The target is a HEAT repeat protein from Bacteroidota, possibly a single domain of it: MSDFVYFWGDTMARKSKKIPEPLDLSVEARWIRETLGDYGRSTDFLSVVDEWAVLPERIKGLVDLAVSGDVHPFPQYASHLLLHVARKNPEGVAIHHDQLLDGVLSTENTSVKRNGLGALLCLPLQPYREGDLLDWLFKVLQNPASQPGLISYSVRKLADFVKVYPELKEEVIMALEWRADMTGDSGLMVLGRFLTKSGRK

The starting binder is a 115-residue nanobody (VHH): QVQLVESGGGLVQAGGSLRLSCAASGFTDDAPLEAWYRQAPGKEREWVAAIYVDNGKIKYADSVKGRFTISRDNAKNTVYLQMNSLKPEDTAVYYCYVRDYNRYWGQGTQVTVSA

Predicted structure:
């Protein structure tokens, strides 16, 4: 029914009611959402990782929820768990690679970007949107507001790219030198880590 | 589709100069990185110089610092490599390189520096 549409003159009043969860969440994502709602941010949060990492429906639910348009804290919590699950079962997460990458590139949620990239680090490089990922990683390095965790994961992912495309090495060095000019000793430390990880010619 | 066309190579005596050009077409926006690489006979391709288009930052390989200058003409979407004080060891095929979100190479232009 379109009765709600009749009240165009009071948009704020219509938005005062609770907005339900996204209608397009998968069954797997809804299960995760409901379960995370019960747990909150307790130290038991990570206790499920060993169990969920071997269950394909839980991995699917974590990916679906992490890249969803859901309200805080559900995408953040799901992406955090997904990062740990990917460390334990990279093959189980890899089947969701394309969806995860799409979410990381499109989301405005900095926690989802960081945790999602951390999960992608556990996965082999794949051709799907490789150019878009590469471009974004350099933009992360060039943005002085990028958080240290995102920088760390970006540099590690770029080191993986350099192993396949050696010509990227000088561009990464150039970007990190520029960042060190902006950030001093912390930027020099990041550059040093990259040189160690990519020191093979 | 994206095309990179190098020109300006040739034979020159040591101490001489050449200017290489790379005309780029098919890009929707300026690529963030443009560079020159070279490959001498029997050696691996090596980086020579690079420019970030957005901020104009430039870097050179140590072997060419002070002798080579990379520059760009935004209106022509063309990158240049001015090579001065050329040495026989500069003899190589020079490649234009552009990184958008993909990596693109030109066909190469031969530079030969005679003693």
């Amino acid at each position: 029914m379109s009765d709600f549409v009749y009240f165009w003159g009071d948009t704020m009043a219509r938005k005062s009611k609770k907005i339900p969860e996204p209608l397009d969440l998968s069954v797997e994502a809804r299960w995760i959402r409901e379960t995370l709602g019960d747990y909150g941010r307790s130290t038991d949060f990570l206790s499920v990782v060993d169990e969920w990492a071997v269950l394909p429906e839980r991995i699917k639910g974590l990916v679906d929820l992490a890249v969803s348009g859901d309200v805080h804290p559900f995408p953040q919590y799901a992406s955090h768990l997904l990062l740990h699950v990917a460390r334990k079962n990279p093959e189980g997460v890899a089947i969701h690679h394309d969806q995860l990458l799409d979410g990381v590139l499109s989301t405005e949620n900095t926690s989802v970007k960081r945790n999602g990239l951390g999960a992608l680090l556990c996965l082999p490089l794949q051709p799907y949107r490789e150019g878009d990922l590469l471009d974004w990683l350099f933009k992360v390095l060039q943005n002085p507001a990028s958080q240290p965790g995102l920088i760390s994961y970006s540099v590690r992912k770029l080191a993986d790219f350099v192993k396949v495309y050696p010509e990227l090495k000088e561009e990464v060095i150039m970007a990190l030198e520029w960042r060190a000019d902006m950030t001093g000793d912390s930027g020099l430390m990041v550059l040093g880590r990259f040189l160690t990880k990519s020191g093979r010619k | 589709q994206v095309q990179l066309v190098e020109s300006g190579g040739g034979l020159v005596q040591a101490g001489g100069s050449l200017r290489l050009s790379c005309a780029a077409s098919g890009f929707t926006d300026d690529a963030p990185l443009e560079a020159w690489y070279r490959q001498a006979p029997g050696k691996e391709r090596e980086w020579v110089a690079a420019i970030y288009v957005d901020n104009g930052k430039i870097k050179y390989a140590d072997s060419v610092k002070g002798r080579f200058t990379i520059s760009r003409d935004n209106a022509k979407n063309t990158v240049y490599l001015q090579m001065n004080s050329l040495k026989p060891e500069d003899t190589a095929v020079y490649y234009c390189y552009v990184r958008d979100y993909n990596r693109y190479w030109g066909q190469g232009t031969q530079v030969t520096v005679s003693a």

The site is mostly helical and strongly acidic. One stretch of the target runs from E130 to Q142, and another from the loop residue Y165 to D181, with F138, M174 and W178 offering nonpolar surface among the carboxylates. Numbering is sequential along each chain, not by an antibody scheme. All structures and binding outcomes here are computed predictions, not measurements. Each variant is made from, and compared with, the best design so far, called the working design. Edits always name binder residues.

The first variant combines K59Y in CDR2 with R103P in CDR3. K59 lies against target M174 and forms a salt bridge with E177, while R103 pairs with target E167 and touches Y165 and L168. Predicted binding after these edits is far worse than that of the starting design. The model finds no reliable placement for the binder. Losing positive charge may matter, as may proline's constraint on the backbone, but the effects cannot be separated.

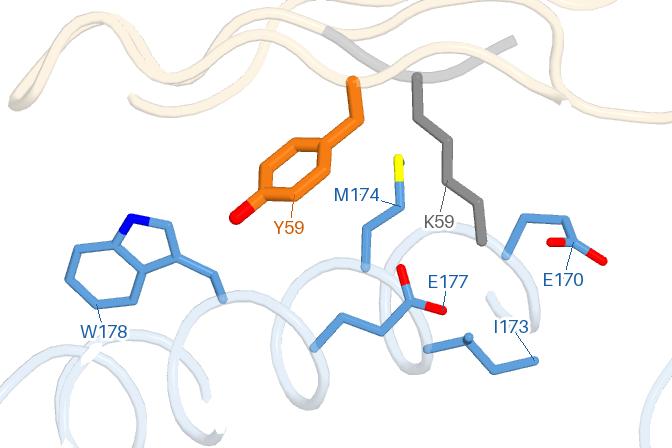
K59Y is shown near target M174, E177 and W178, with the old side chain gray, the new one orange and target residues blue. Here and below, any dashes link polar atoms that lie close in one sampled model; a bond that most other predictions lack is treated as absent in the text.

Y52L and I58T both fall in CDR2, where Y52 rests on target M174 and A175 and I58 only grazes M174. Against the target, the pair makes for a better predicted binder and becomes the working design. L52 keeps the M174 contact, and T58 remains peripheral. A smaller aliphatic side chain may fit more easily beside the methionine, though the contacts offer no clear explanation.

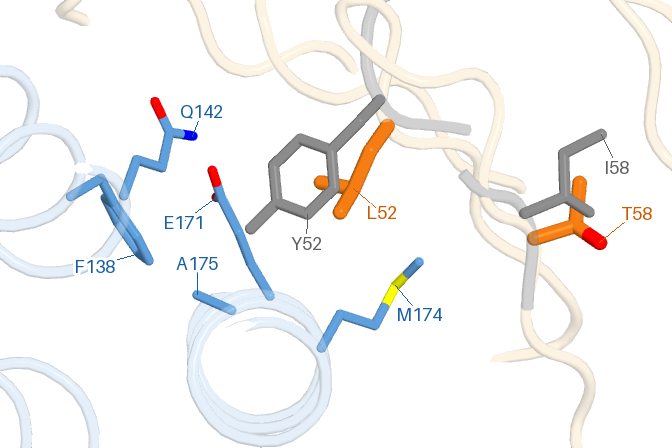
Y52L and I58T are shown with target F138, Q142, E171, M174 and A175.

Y101G removes a CDR3 ring that lies on target G131 and D135. With this edit, binding is expected to strengthen, and it is carried forward. The G101 backbone donates a hydrogen bond to D135, and binder R99 gains a salt bridge to the same residue, although binder D100 now sits near that like charge. Removing the ring probably lets the loop approach the helix more closely.

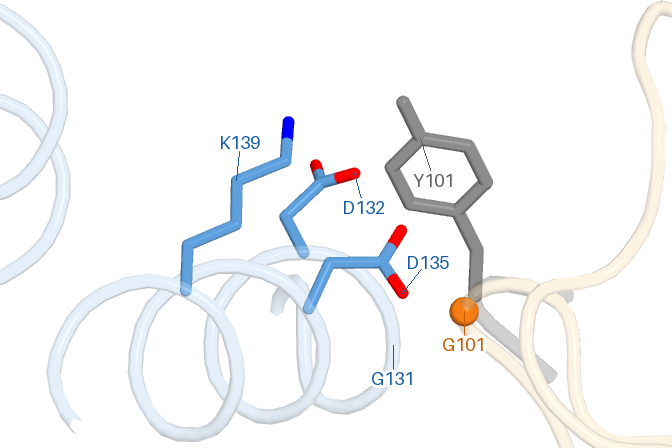
Y101G is shown with target G131, D132, D135 and K139.

The next variant carries L52F, D54M, Y97W and R99L. L52 contacts target M174, D54 skims Q142 and W178, Y97 lies on E167, and R99 bridges D135 and E171 while resting on F138. Modelled binding is far worse than that of the working design. The binder adopts a different pose, with F52 on target E177 and W178, M54 on M182, W97 hydrogen-bonded to E171, and L99 against F138, Q142 and A175. The added nonpolar contacts may be a poor exchange for the arginine's salt bridges.

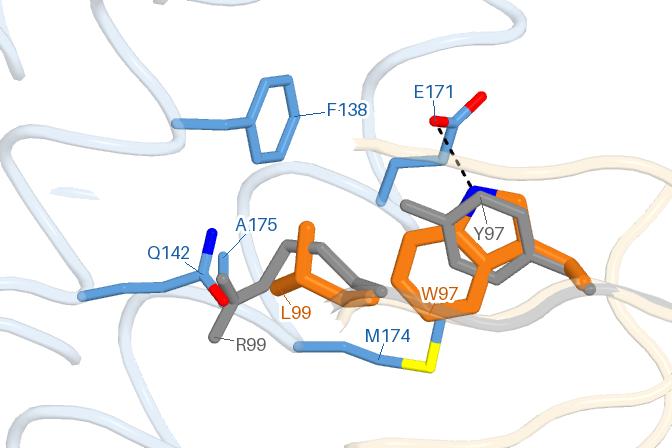
R99L and Y97W are shown with target F138, Q142, E171, M174 and A175, the old binder overlaid on the new pose.

L33D, N55L, G101S and R103T span all three CDRs. They replace L33 on target E171, N55 on W178, G101 with its backbone bond to D135, and R103 with its salt bridge to E167. The set makes for a far worse predicted binder. No dependable pose emerges. An aspartate beside E171 and the loss of an arginine would both be unfavorable on an acidic surface, but no edit is isolated.

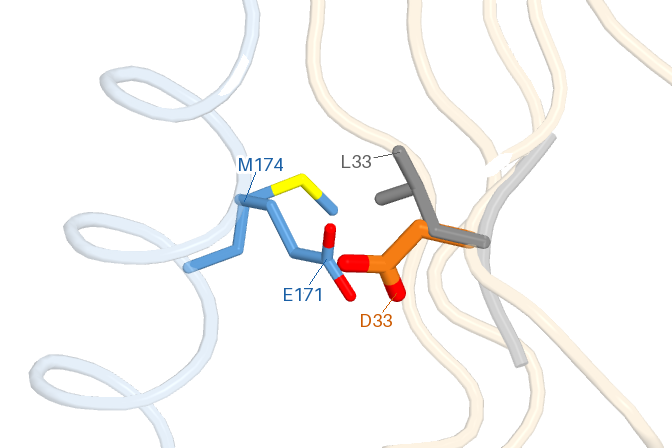
L33D is shown with target E171 and M174, the variant overlaid on the earlier pose.

P32Q and L33Y in CDR1 come together with K57Y in CDR2 and N102G in CDR3. P32 has no stable contact, L33 touches target E171, K57 pairs with D181, and N102 brushes G131. Binding should strengthen in the model, and all four edits enter the working design. Q32 hydrogen-bonds to the backbone of target D135, Y33 stays on E171, and G102 makes no lasting contact. Y57 spreads across M174, E177 and W178 and hydrogen-bonds to E177.

Elsewhere, binder N55 gains a hydrogen bond to target Q142 and R103 a salt bridge to E130, while binder Y37 and R103 lose packing against E167. Broader packing and new polar bonds plausibly outweigh the lost D181 salt bridge, with the credit belonging to the set.

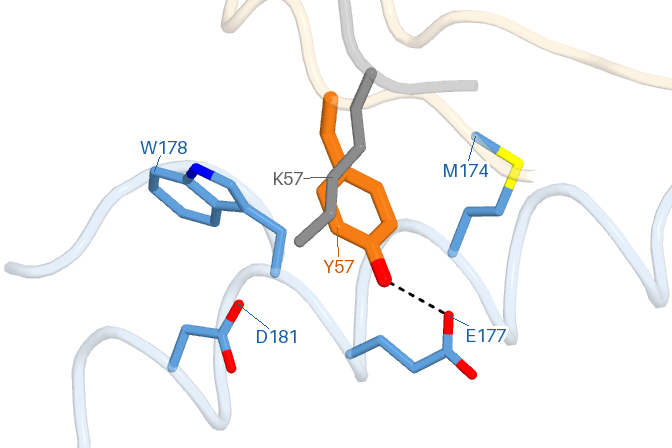
K57Y is shown with target M174, E177, W178 and D181.

D100E and R103K each preserve a charge in CDR3. D100 sits near target D135, and R103 bridges E130 and E167 and touches Y165. Predicted binding is on par with that of the working design, which is retained. E100 still faces a like charge, and K103 lies on Y165 and E167 without the salt bridges. Those bridges may therefore contribute little, perhaps because water competes for them.

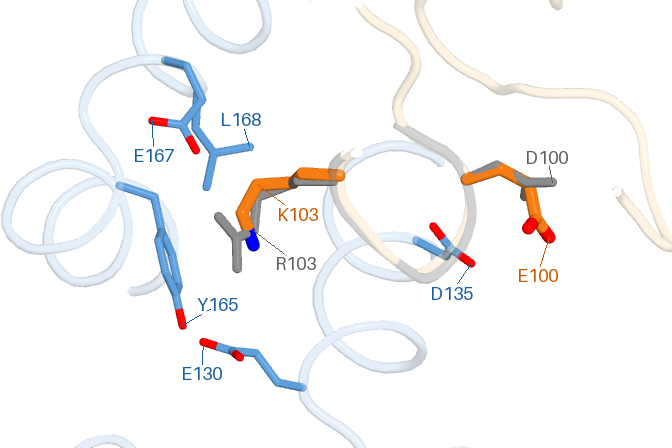
R103K and D100E are shown with target E130, D135, Y165, E167 and L168.

K59L and G101M replace the lysine that contacts target M174 and pairs with E177, and the glycine whose backbone binds D135. The result is a far worse predicted binder. L59 lies against E177, W178 and D181, and M101 only grazes D135. Binder Y57 trades its hydrogen bond to E177 for one to D181, and N55 loses its bond to Q142. Either the missing charge or the bulk at 101 could drive this rearrangement.

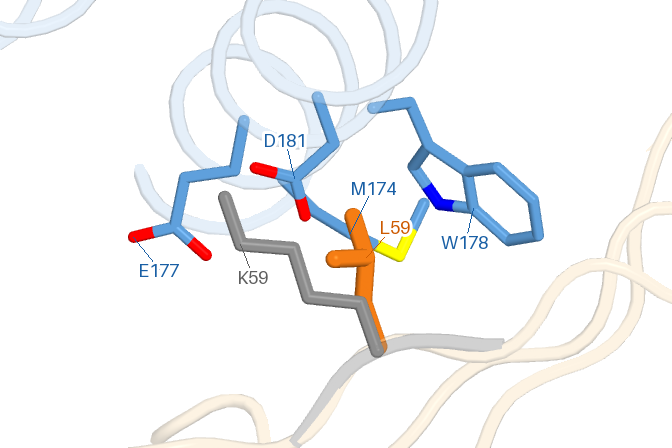
K59L is shown with target M174, E177, W178 and D181, the old binder overlaid on the new pose.

Y57N alone replaces the tyrosine that covers target M174, E177 and W178 and hydrogen-bonds to E177. With this edit, binding is expected to weaken. N57 touches only W178. The short amide apparently cannot span the patch, which supports a direct contribution from Y57.

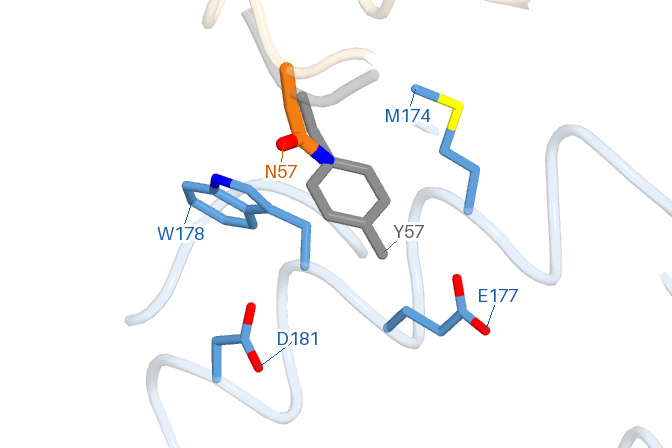
Y57N is shown with target M174, E177, W178 and D181.

D100N neutralizes the CDR3 aspartate near target D135. Computed binding is about level with that of the working design, and D100 stays. N100 has no persistent target contact. The apparent repulsion seems to cost little, consistent with the tolerance of glutamate here.

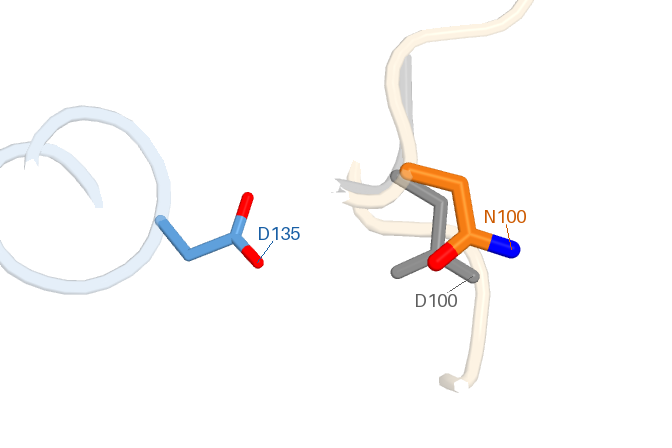
D100N is shown with target D135.

Y33N and Y57F change two tyrosines, the first resting on target E171 and the second bound across M174, E177 and W178. Together they make for a worse predicted binder. N33 still touches E171, and F57 keeps the packing but lacks the hydroxyl that bonds to E177. Binder R103 also loses its bridge to E130. The missing hydroxyl is a plausible cause, but so is the smaller side chain at 33.

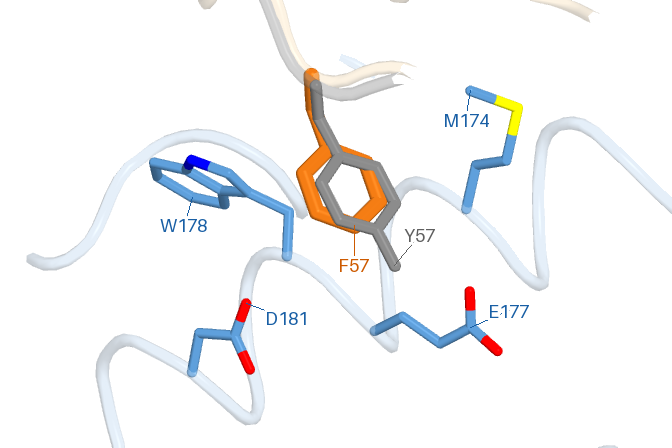
Y57F is shown with target M174, E177, W178 and D181.

Q32V and Y57H replace the glutamine bonded to the target D135 backbone and the tyrosine bonded to E177. Modelled binding should weaken greatly. The pose shifts, with V32 on D135, F138 and K139, and H57 hydrogen-bonded to W178 and touching M182. Despite further new contacts in CDR1, binder A50 and L52 leave M174, and W47 leaves E170. The original hydrogen bonds may help hold this central packing in register.

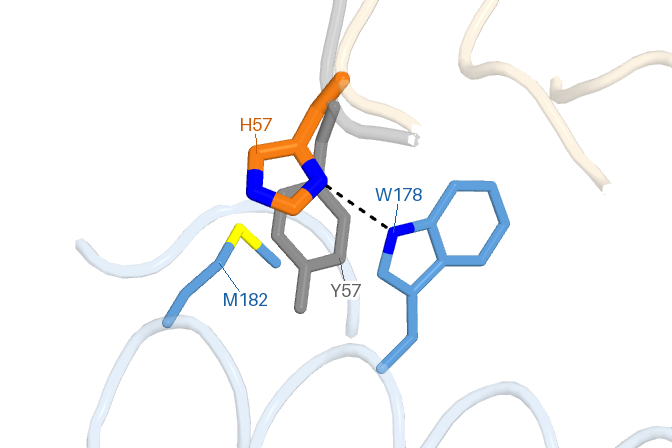
Y57H is shown with target W178 and M182, the old binder overlaid on the new pose.

Y33K, A50T, L52W and R99A alter the middle of the interface. Y33 touches target E171, A50 and L52 contact M174, L52 also reaches A175, and R99 bridges D135 and E171. Predicted binding is far worse than that of the working design. The model settles on no credible complex. Crowding at M174 and loss of the arginine are both possible causes.

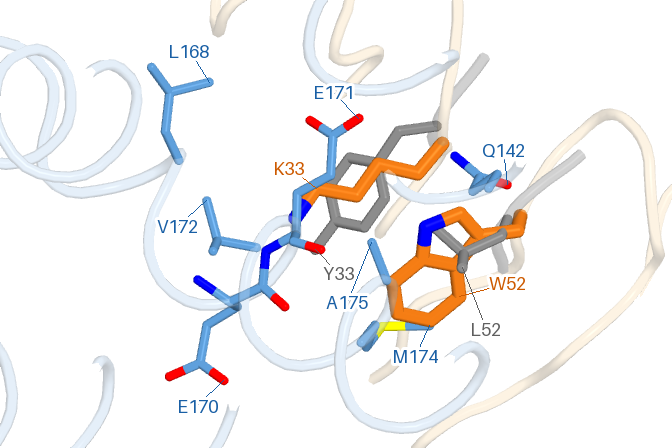
L52W and Y33K are shown with target residues including E171, M174 and A175, the variant overlaid on the earlier pose.

Y33N, A50Y, L52Q and Y57L change the residue on target E171 and the CDR2 group that covers M174, with Y57 extending to E177 and W178. The combination gives a far worse predicted binder. N33 hydrogen-bonds to E171 and Y50 touches E171 and M174, but Q52 merely skims Q142 and L57 retains only W178. Binder N55 loses both Q142 and W178. Disrupted CDR2 packing probably outweighs the new contacts, including those CDR3 makes with target L134.

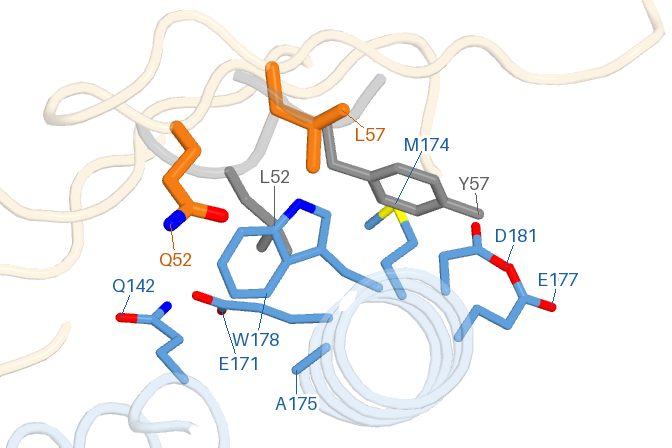
Y57L and L52Q are shown with target residues including Q142, M174, E177 and W178.

G101A adds a methyl group where the binder backbone bonds to target D135. Binding is expected to persist essentially unchanged, and the glycine is kept. A101 touches G131 in place of that bond, while binder Q32 gains a hydrogen bond to D135. Small size at 101 may thus matter more than the backbone bond itself.

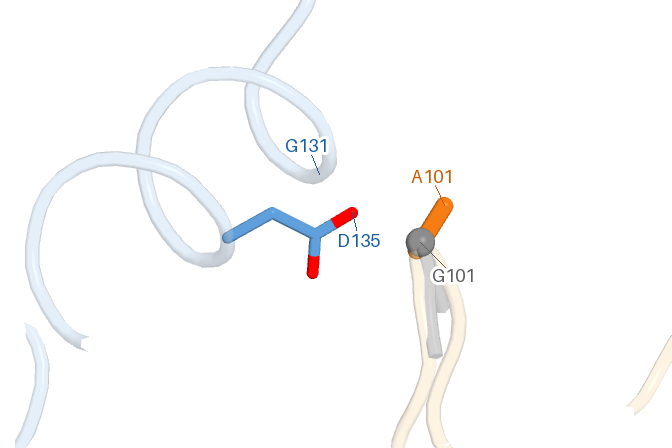
G101A is shown with target G131 and D135.

T58I restores the original residue at the fringe of target M174, and Y97F removes the hydroxyl from the ring lying on E167. Predicted binding is on par with that of the working design, which stands. Both positions keep their contacts. The Y97 hydroxyl appears dispensable, and the tolerance at 58 suggests that Y52L supplied the earlier gain.

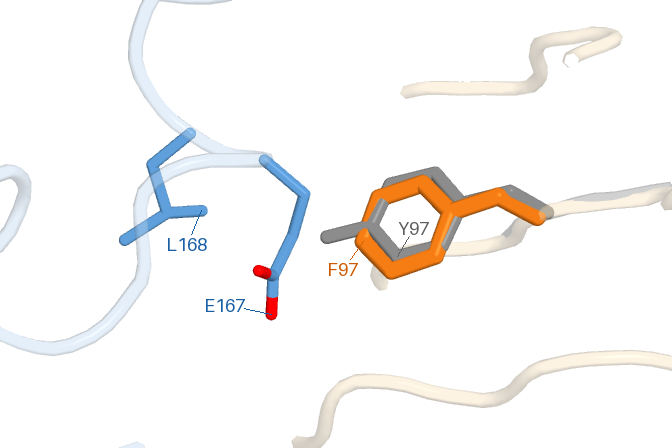
Y97F is shown with target E167 and L168.

N55F, Y57M, Y97V and R99E replace the hydrogen-bond partners of target Q142 and E177, the ring on E167, and the arginine between D135 and E171. They make for a far worse predicted binder. No trustworthy pose is found. A glutamate at 99 would face those carboxylates and is a likely liability, although the other edits may contribute.

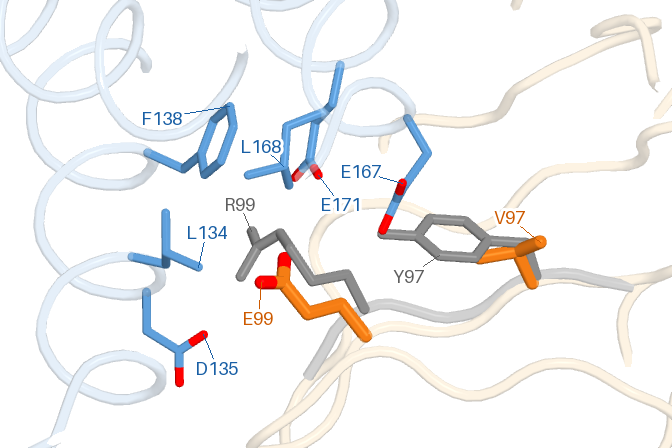
R99E and Y97V are shown with target residues including D135, F138, E167 and E171, the variant overlaid on the earlier pose.

The best design overall carries P32Q, L33Y, Y52L, K57Y, I58T, Y101G and N102G. Its predicted binding is far better than that of the starting design, and its interface is modelled with confidence.

Its sequence is: QVQLVESGGGLVQAGGSLRLSCAASGFTDDAQYEAWYRQAPGKEREWVAAILVDNGYTKYADSVKGRFTISRDNAKNTVYLQMNSLKPEDTAVYYCYVRDGGRYWGQGTQVTVSA

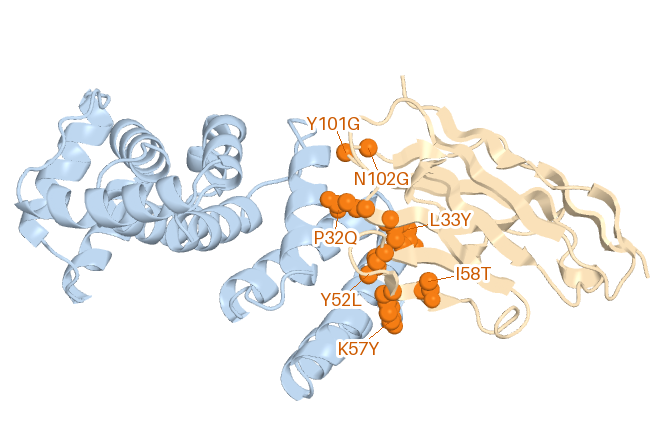
The final complex is shown with the target pale blue, the binder pale orange and side chains that differ from the start as orange spheres.

The predictions favor a binder that covers target M174 and W178 while offering hydrogen-bond donors and positive charge to the surrounding acids. In CDR2, this means compact nonpolar residues at 50 and 52, asparagine at 55 to meet Q142, and tyrosine at 57 to span the patch and bond to E177. In CDR1, the favored pair is glutamine at 32, against D135, and tyrosine at 33, against E171. In CDR3, position 101 should be small, either glycine or alanine. Binder R99, between target D135 and E171, and K59, paired with E177, are best kept: every variant replacing either is predicted to bind far worse, though always alongside other edits.

There is more latitude in the predictions at 58 and 100, at 97 for either tyrosine or phenylalanine, and at 103 for either arginine or lysine. They argue against bulk at 101 and a short side chain at 57. Less certainly, because these edits come only in combination, they also disfavor large rings at 50 or 52 and new acidic residues facing target E171.